# Nanobody design against a UspA domain-containing protein

The target is a UspA domain-containing protein from Digenea, and the sequence used may represent just one domain of it.

Target sequence: MSRRLSTFSKVPPIGSRSVLIAIDGSEHSKKAFDYYVNWLHRPDDSVTIYHAVEPVSLPTLSLSSPMANVKRVRELENDYSAECLRHNLIYQFLYESVEHIGASIIQQVEKYEVRLIVIGSRGLGAIKRTIMGSVSDYVVHHANTAVCVVPSIDEVECTS

Starting nanobody (VHH): QVQLQESGGGLVQAGGSLRLSCAASGSISSDSDSGWYRQAPGKEREFVAAILSSGGTDYADSVKGRFTISRDNAKNTVYLQMNSLKPEDTAVYYCAVFLPSGIFQRYWGQGTQVTVSS

Predicted complex (target, then binder):
């Protein structure tokens, strides 16, 4: 009888549906997470909360120091971890600094055997590294698995 | 490999207090997120309280101001102090522990019964 590992590798448990939710700290990505929780979630889902950002411009630091960026990411992780615990989700939080956010999402889909990607619709962000619209377009065109693109609630209300 | 044991449940009169403990064995660190959940007969398991590795806490609206979650890292134990108990708090209380981020791992305890009589 094979023994189940007490700590799983980064591969989701057998029989669970692997879900990736891409976030950038914006209200658009928060609405995508909320939509998943309220309308898409299944009890045995394994959820990857994925935060990828482009590197700050070389050779200078961003508007904030490297330590401020670490603090920002920790606070974002804490906020989503609290939400995941609140909703009794099986989850992990991943942060990466990457050259191409869309491509990095596709890479995680293969790594974690993702069966559903949840991502916010395109929005007008003030910061280039939060451009979820071009990221969602890339993911839709390149993913080999289901993609749910969640519009803003305001956009949905305008069309109804 | 982590095993969790809840204790501190029992029968209490409305308005009373109980303190639940969740002791972890095995390789677990203070970097884990933890939570308390409860399940009344015929109902779904619901969130009660969470304590993150950062020390941040969160509570269900129904218990906020009455319940306090805390952690003693030296004892590898998470606590739930329950004050001003109501009959609606009657349930089996479960502790859950999530290993540090980047691991799809959640452990449950066996549960401890809390019964609040009016």
């Amino acid at each position: 009888m094979s023994r189940r590992l007490s700590t799983f590798s980064k591969v989701p448990p057998i029989g669970s549906r692997s879900v990736l939710i891409a976030i950038d700290g914006s209200e658009h990505s928060k609405k995508a997470f909320d939509y998943y929780v309220n309308w898409l979630h299944r009890p045995d889902d394994s959820v990857t909360i994925y935060h990828a950002v482009e590197p700050v411009s070389l050779p200078t630091l961003s508007l904030s120091s490297p330590m401020a960026n670490v603090k920002r990411v920790r606070e974002l992780e804490n906020d989503y971890s609290a939400e995941c615990l609140r909703h009794n989700l099986i989850y992990q939080f991943l942060y990466e600094s990457v050259e191409h956010i869309g491509a990095s999402i596709i890479q995680q889909v293969e790594k974690y055997e993702v069966r559903l990607i949840v991502i916010g619709s395109r929005g007008l962000g003030a910061i280039k590294r939060t451009i979820m619209g071009s990221v969602s377009d890339y993911v839709v065109h390149h993913a080999n698995t289901a993609v749910c693109v969640v519009p803003s609630i305001d956009e949905v209300e305008c069309t109804s | 490999q982590v095993q969790l044991q809840e204790s501190g449940g029992g029968l209490v009169q409305a308005g009373g207090s109980l303190r639940l403990s969740c002791a972890a064995s095995g390789s677990i660190s203070s970097d884990s997120d933890s939570g308390w959940y409860r399940q009344a007969p015929g109902k779904e398991r619901e969130f009660v309280a969470a304590i993150l590795s950062s020390g941040g806490t969160d509570y269900a609206d129904s218990v906020k101001g009455r319940f306090t979650i805390s952690r003693d890292n030296a004892k590898n134990t998470v606590y739930l102090q329950m004050n001003s108990l109501k009959p609606e708090d009657t349930a089996v209380y479960y502790c859950a522990v999530f290993l540090p981020s980047g691991i799809f791992q959640r452990y449950w305890g066996q549960g401890t019964q809390v019964t609040v009589s009016s």

The site runs along a target helix bearing Asn78, Ser81, Ala82, Leu85 and Arg86, through a loop at Asn88, and onto strands carrying Tyr91, Gln92, Ser46 and Val47. At the start, the binder's Asp33, Phe47, Ala50 and Phe98 surround the target's Leu85, while CDR2 lies along the helix and CDR3 reaches the loop and strands.

All structures and changes in binding described here come from computation, not experiment. Residues are numbered sequentially along each chain, without an antibody numbering scheme.

## 1. D33E

D33E scores far below the starting design. In CDR1, Asp33 packs against the target's Leu85 and hydrogen-bonds to its Tyr91, whereas the glutamate variant has no reliable pose. The charge is unchanged, so the extra methylene probably carries the carboxylate beyond the position that suits Tyr91. The starting design is kept.

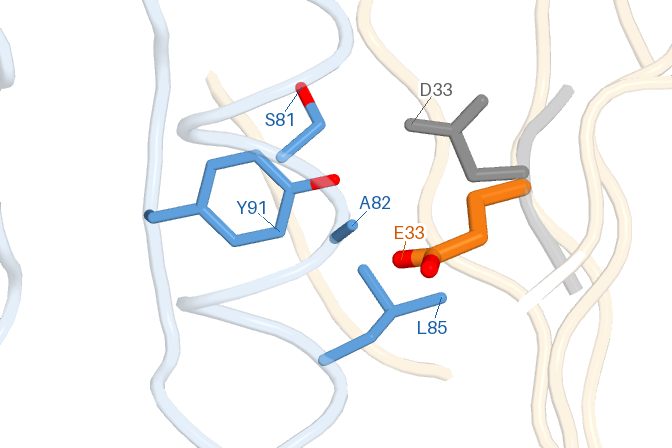
D33E laid onto the earlier pose near target Ser81, Ala82, Leu85 and Tyr91, with the old side chain gray, the new one orange and target residues blue. In every panel, a dashed line is a polar contact in that particular model; the description keeps to bonds found in a majority of the models.

## 2. G56S and F104P

With G56S and F104P, the nanobody is predicted to bind more tightly than the starting design. In CDR3, Phe104 lies against the target's Pro12, Ser46, Val47, Tyr91 and Gln92; proline keeps the last two and adds Ile90. In CDR2, Ser56 grazes the target's Asn78, where glycine had no stable contact.

The pose shifts, and the binder's Arg106 gains a salt bridge to the target's Asp44. A compact, rigid proline may let CDR3 settle against this surface, but neither replacement is tested alone. Both are carried forward.

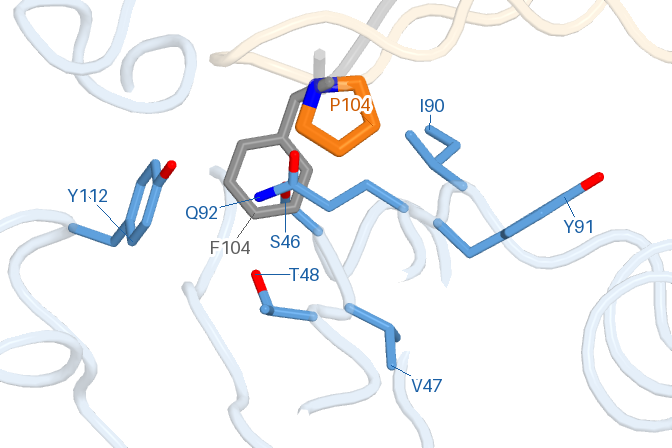
F104P with target Ser46, Val47, Thr48, Ile90, Tyr91, Gln92 and Tyr112.

## 3. D33N

D33N ranks better than the best design so far and is retained. Asparagine preserves the packing on the target's Leu85 and the hydrogen bond to its Tyr91, while the binder's Phe98 loses contact with that tyrosine. The contacts alone do not explain the gain. Plausibly, a neutral amide offers the same reach as aspartate at a lower cost of burial beside a leucine.

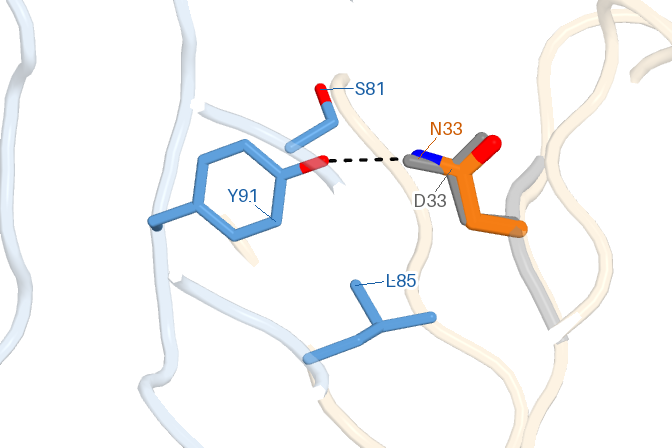
D33N beside target Ser81, Leu85 and Tyr91.

## 4. N33Y

Predicted affinity is far lower with N33Y. The variant cannot be placed with confidence, leaving no dependable counterpart to Asn33's contacts with the target's Leu85 and Tyr91. Tyrosine can hydrogen-bond, but its hydroxyl sits at the end of a large ring. Together with the glutamate result, this suggests room for only a short side chain, and Asn33 stays.

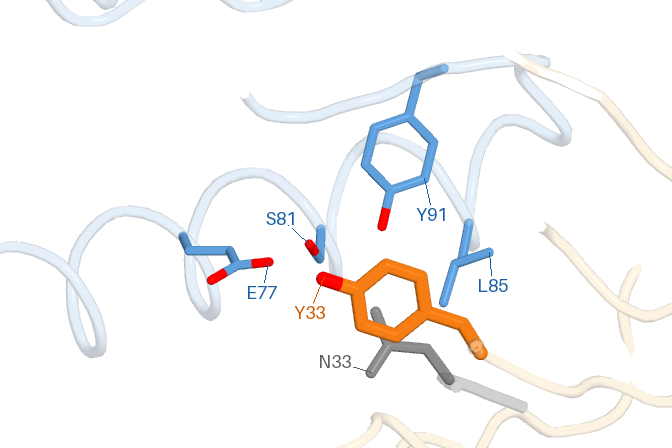
N33Y with target Glu77, Ser81, Leu85 and Tyr91.

## 5. L99M, P100A and I103R

The CDR3 replacements L99M, P100A and I103R together score above the best design so far. Position 99 has no lasting target contact before or after, and position 100 only brushes the target's Gln92 in both. Arg103 lightly touches the target's Tyr112, where isoleucine made no stable contact, and the binder's Phe98 gains packing on the target's Leu89.

Such small differences leave the cause unclear, although a change in the loop's shape or flexibility is possible. All three are carried forward, with no individual credit.

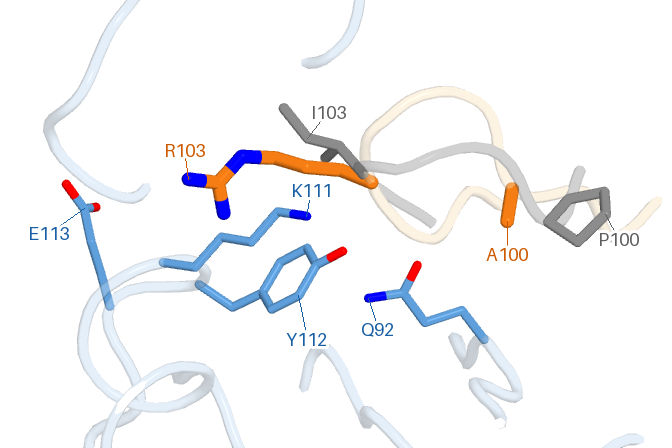
I103R and P100A near target Gln92, Lys111, Tyr112 and Glu113.

## 6. R106G and Y107W

Combining R106G with Y107W gives a design predicted to bind far more weakly, and neither is adopted. The binder's Arg106 forms a salt bridge with the target's Asp44, hydrogen-bonds to both the side chain and backbone of Asn88, and packs on Asn88 and Ile90. Its CDR3 neighbour Tyr107 has no stable contact.

The variant yields no trustworthy pose. Glycine removes the whole side chain behind that network, making it the likelier cause, though this pair cannot establish that.

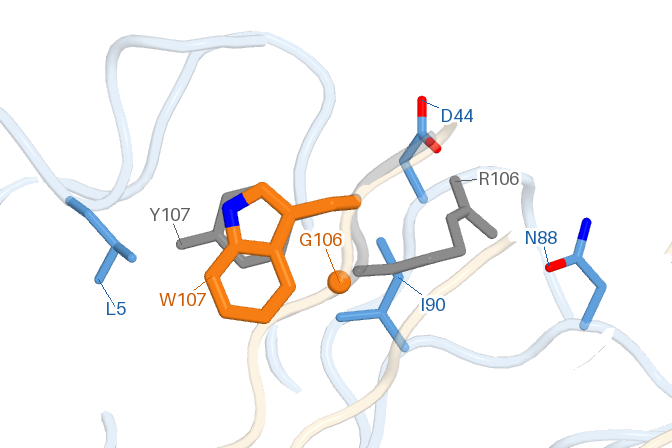
R106G and Y107W laid onto the earlier pose near target Leu5, Asp44, Asn88 and Ile90.

## 7. Y59Q and Y107W

Y59Q with Y107W ranks about level with the best design so far. The hydrogen bond from CDR2 position 59 to the target's Arg86 uses the binder's backbone, so glutamine keeps it. Trp107 adds packing on the target's Lys10 without a net benefit for the pair, and neither is kept. The tolerance of tryptophan here strengthens the case that R106G caused the previous loss.

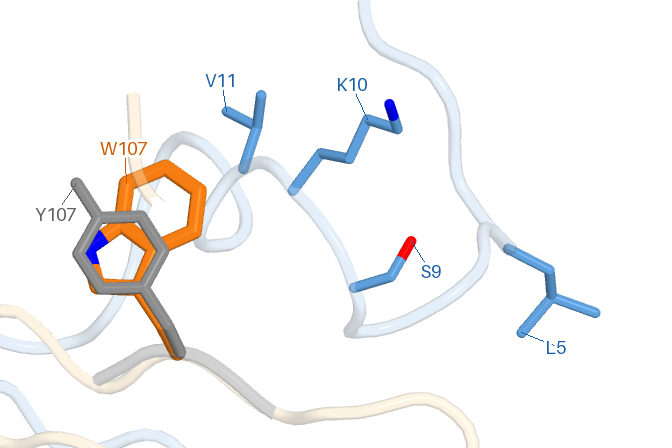
Y107W beside target Leu5, Ser9, Lys10 and Val11.

## 8. G35N and L52Y

The pair G35N and L52Y ranks far worse and is discarded. Gly35 in CDR1 just touches the target's Leu85, and Leu52 in CDR2 rests on its Asn78 and Ser81. No reliable pose emerges for the variant. Both replacements add bulk facing the helix, so crowding is a reasonable inference, but either or both could be responsible.

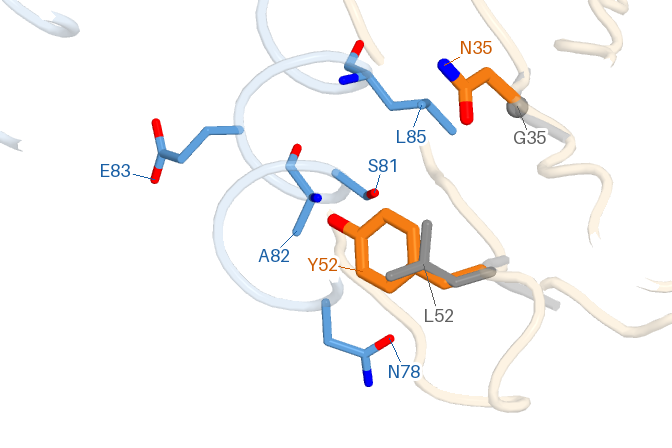
L52Y and G35N laid onto the earlier pose near target Asn78, Ser81, Ala82, Glu83 and Leu85.

## 9. S34E, S54K and R106K

Together, S34E, S54K and R106K score far below the best design so far. The pose shifts, and Glu34 in CDR1 skims the target's Leu85 as serine did. In CDR2, Lys54 loses serine's hydrogen bond to the target's Asn78. Lys106 retains the hydrogen bonds to the target's Asn88 and the packing on Ile90, but loses the Asp44 salt bridge and the packing on Asn88.

Lysine's single amino group may be unable to serve as many partners as arginine's broad guanidinium. With contacts lost in two places and a new charge near Leu85, the blame cannot be assigned. None of the three is kept.

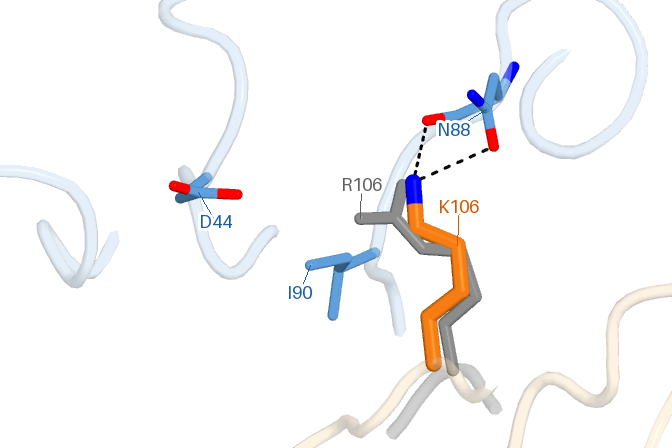
R106K with target Asp44, Asn88 and Ile90.

## 10. N33G, D58N and P104F

N33G, D58N and P104F give a far lower predicted affinity and are all set aside. Gly33 gives up the contacts with the target's Leu85 and Tyr91. In CDR2, neutral Asn58 packs on the target's Ala82 in place of aspartate's salt bridge to Arg86. Phe104 keeps proline's contacts and adds the target's Ser46, Val47 and Tyr112.

The pose moves, and the binder's Arg106 loses its bridge to Asp44 while gaining a hydrogen bond to the target's Leu89 backbone. The binder's Ala50 and Phe98 also come away from Leu85 and Leu89, respectively. Broader aromatic packing apparently cannot offset these combined losses.

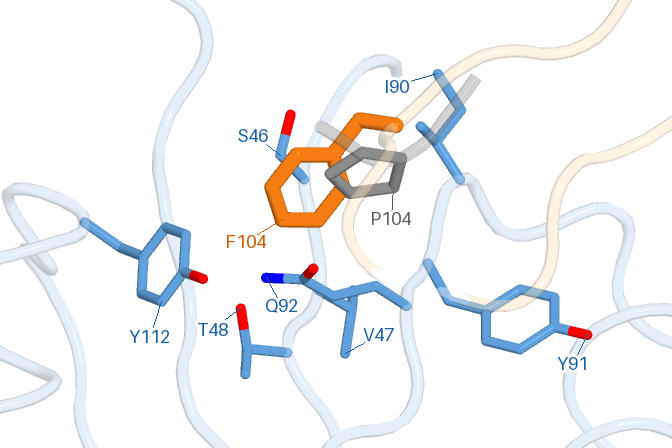
P104F with target Ser46, Val47, Thr48, Ile90, Tyr91, Gln92 and Tyr112.

## 11. L52F and Y107T

The variant carrying L52F and Y107T is predicted to bind far more weakly. Leucine at 52 contacts the target's Asn78 and Ser81, whereas phenylalanine lies on Ser81, Ala82 and Leu85. The binder's Asn33 loses its packing on Leu85, and its Ser54 loses the hydrogen bond to Asn78.

Position 107 has no stable contact as either tyrosine or threonine. The likelier explanation is that the ring at 52 displaces its neighbours, consistent with the L52Y variant, though neither aromatic is tested alone. Both replacements are dropped.

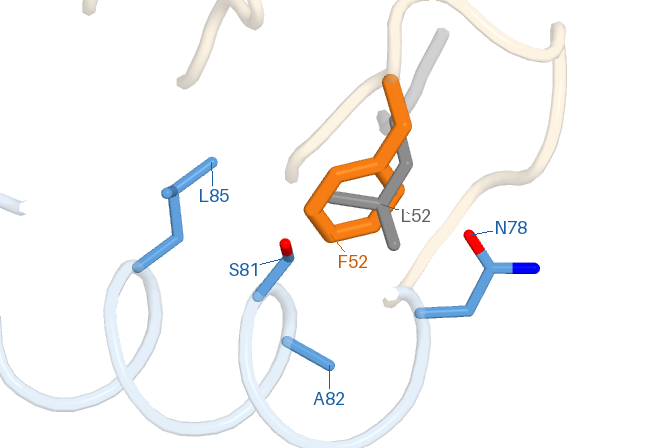
L52F against target Asn78, Ser81, Ala82 and Leu85.

## 12. R106H

R106H ranks far worse than the best design so far, and its pose is uncertain. Histidine is shorter than arginine and mostly neutral, so it probably cannot span the target's Asp44, Asn88 and Ile90. This single replacement shows directly that the predictions depend on position 106, as the glycine and lysine variants suggested. Arg106 remains.

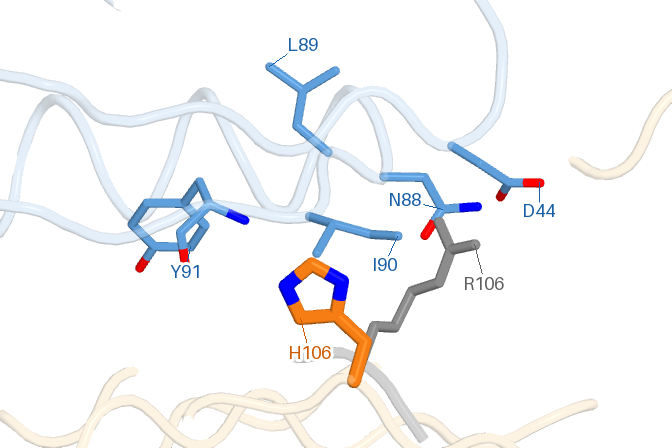
R106H laid onto the earlier pose near target Asp44, Asn88, Leu89, Ile90 and Tyr91.

## 13. Y59R

Predicted affinity is essentially unchanged by Y59R. The binder's backbone again holds the hydrogen bond to the target's Arg86, although its Phe98 loses contact with the target's Leu89. As with glutamine, the side chain at 59 seems to matter little. Tyrosine is retained.

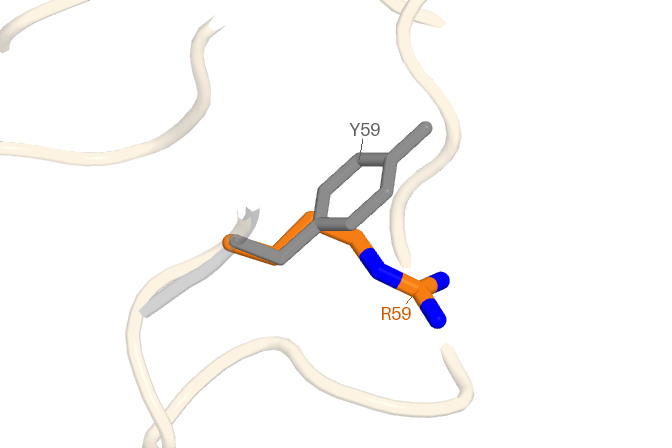
Y59R, with no target residue close enough to be drawn.

## 14. R103K

R103K scores about the same as the best design so far and is not adopted. A glancing contact with the target's Tyr112 gives way to an equally light one with its Gln92. Both side chains are long and positive, and at this peripheral position they appear interchangeable.

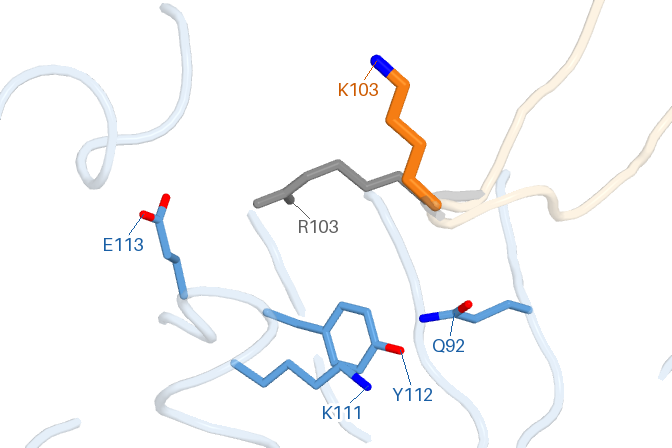
R103K near target Gln92, Lys111, Tyr112 and Glu113.

## 15. S101L

With S101L, the nanobody is predicted to bind about as tightly as before. The pose shifts, but neither residue at this CDR3 position engages the target consistently. The added hydrophobic surface seems to have nothing to pack against, and Ser101 stays.

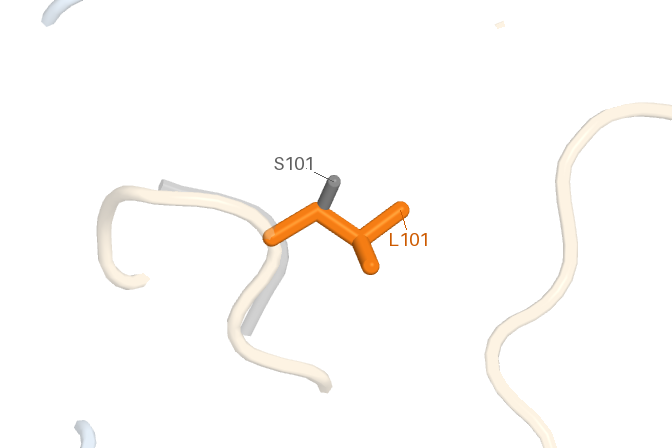
S101L, with no target residue near enough to be drawn.

## 16. S34T

S34T leaves the ranking virtually unchanged. Threonine, like serine, makes only marginal contact with the target's Leu85, so its extra methyl group appears to be accommodated without adding useful packing. The design keeps Ser34.

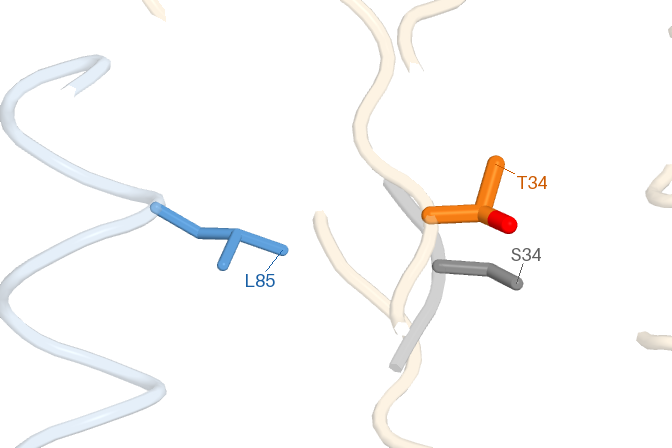
S34T beside target Leu85.

## 17. A50I

A50I scores far below the best design so far and is not kept. In CDR2, Ala50 packs on the target's Leu85, and isoleucine reaches both Leu85 and Ala82. However, the binder's Phe47 loses Leu85 and its Phe98 loses the target's Leu89. The branched side chain probably overfills the space around Leu85, so extra hydrophobic bulk comes at the expense of existing packing.

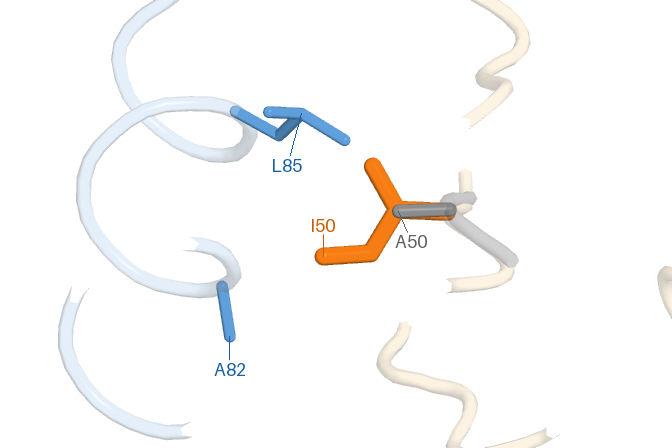
A50I against target Ala82 and Leu85.

## The resulting design and what the target wants

The best design overall is the one from trial 5, carrying D33N, G56S, L99M, P100A, I103R and F104P. It ranks far better than the start, and its modelled interface is confident.

Final nanobody: QVQLQESGGGLVQAGGSLRLSCAASGSISSDSNSGWYRQAPGKEREFVAAILSSGSTDYADSVKGRFTISRDNAKNTVYLQMNSLKPEDTAVYYCAVFMASGRPQRYWGQGTQVTVSS

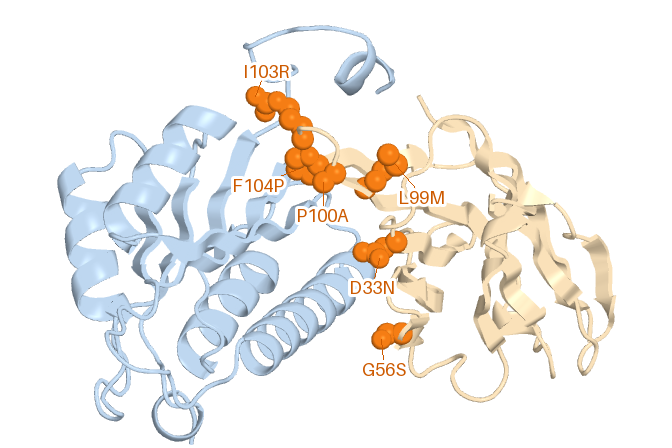
The final complex, with the target pale blue, the binder pale orange and side chains that differ from the start as orange spheres.

The predictions favor a close fit around the target's Leu85, formed by the binder's Asn33, Phe47, Ala50 and Phe98. Position 33 does best with a short, neutral side chain that hydrogen-bonds to the target's Tyr91, and position 50 with a small one. The binder's framework contributes too: Tyr37 hydrogen-bonds to the backbone of Leu85 and, with Trp108, packs on the target's Asn88.

On the target's loops, the predictions favor arginine at binder position 106, linking Asp44, Asn88 and Ile90. Along the helix, they support keeping the binder's aliphatic Leu52, its small, polar Ser54 facing Asn78, and its acidic Asp58 paired with Arg86. Compact Pro104 appears to suit the target's Ile90, Tyr91 and Gln92. The evidence for these last four positions comes only from combined replacements.

Binder positions 34, 59, 101 and 103 tolerate some variation but show no gain from it. The changes to avoid, by these predictions, are added bulk at 33 or 50, probably aromatic rings at 52, and the loss of Arg106.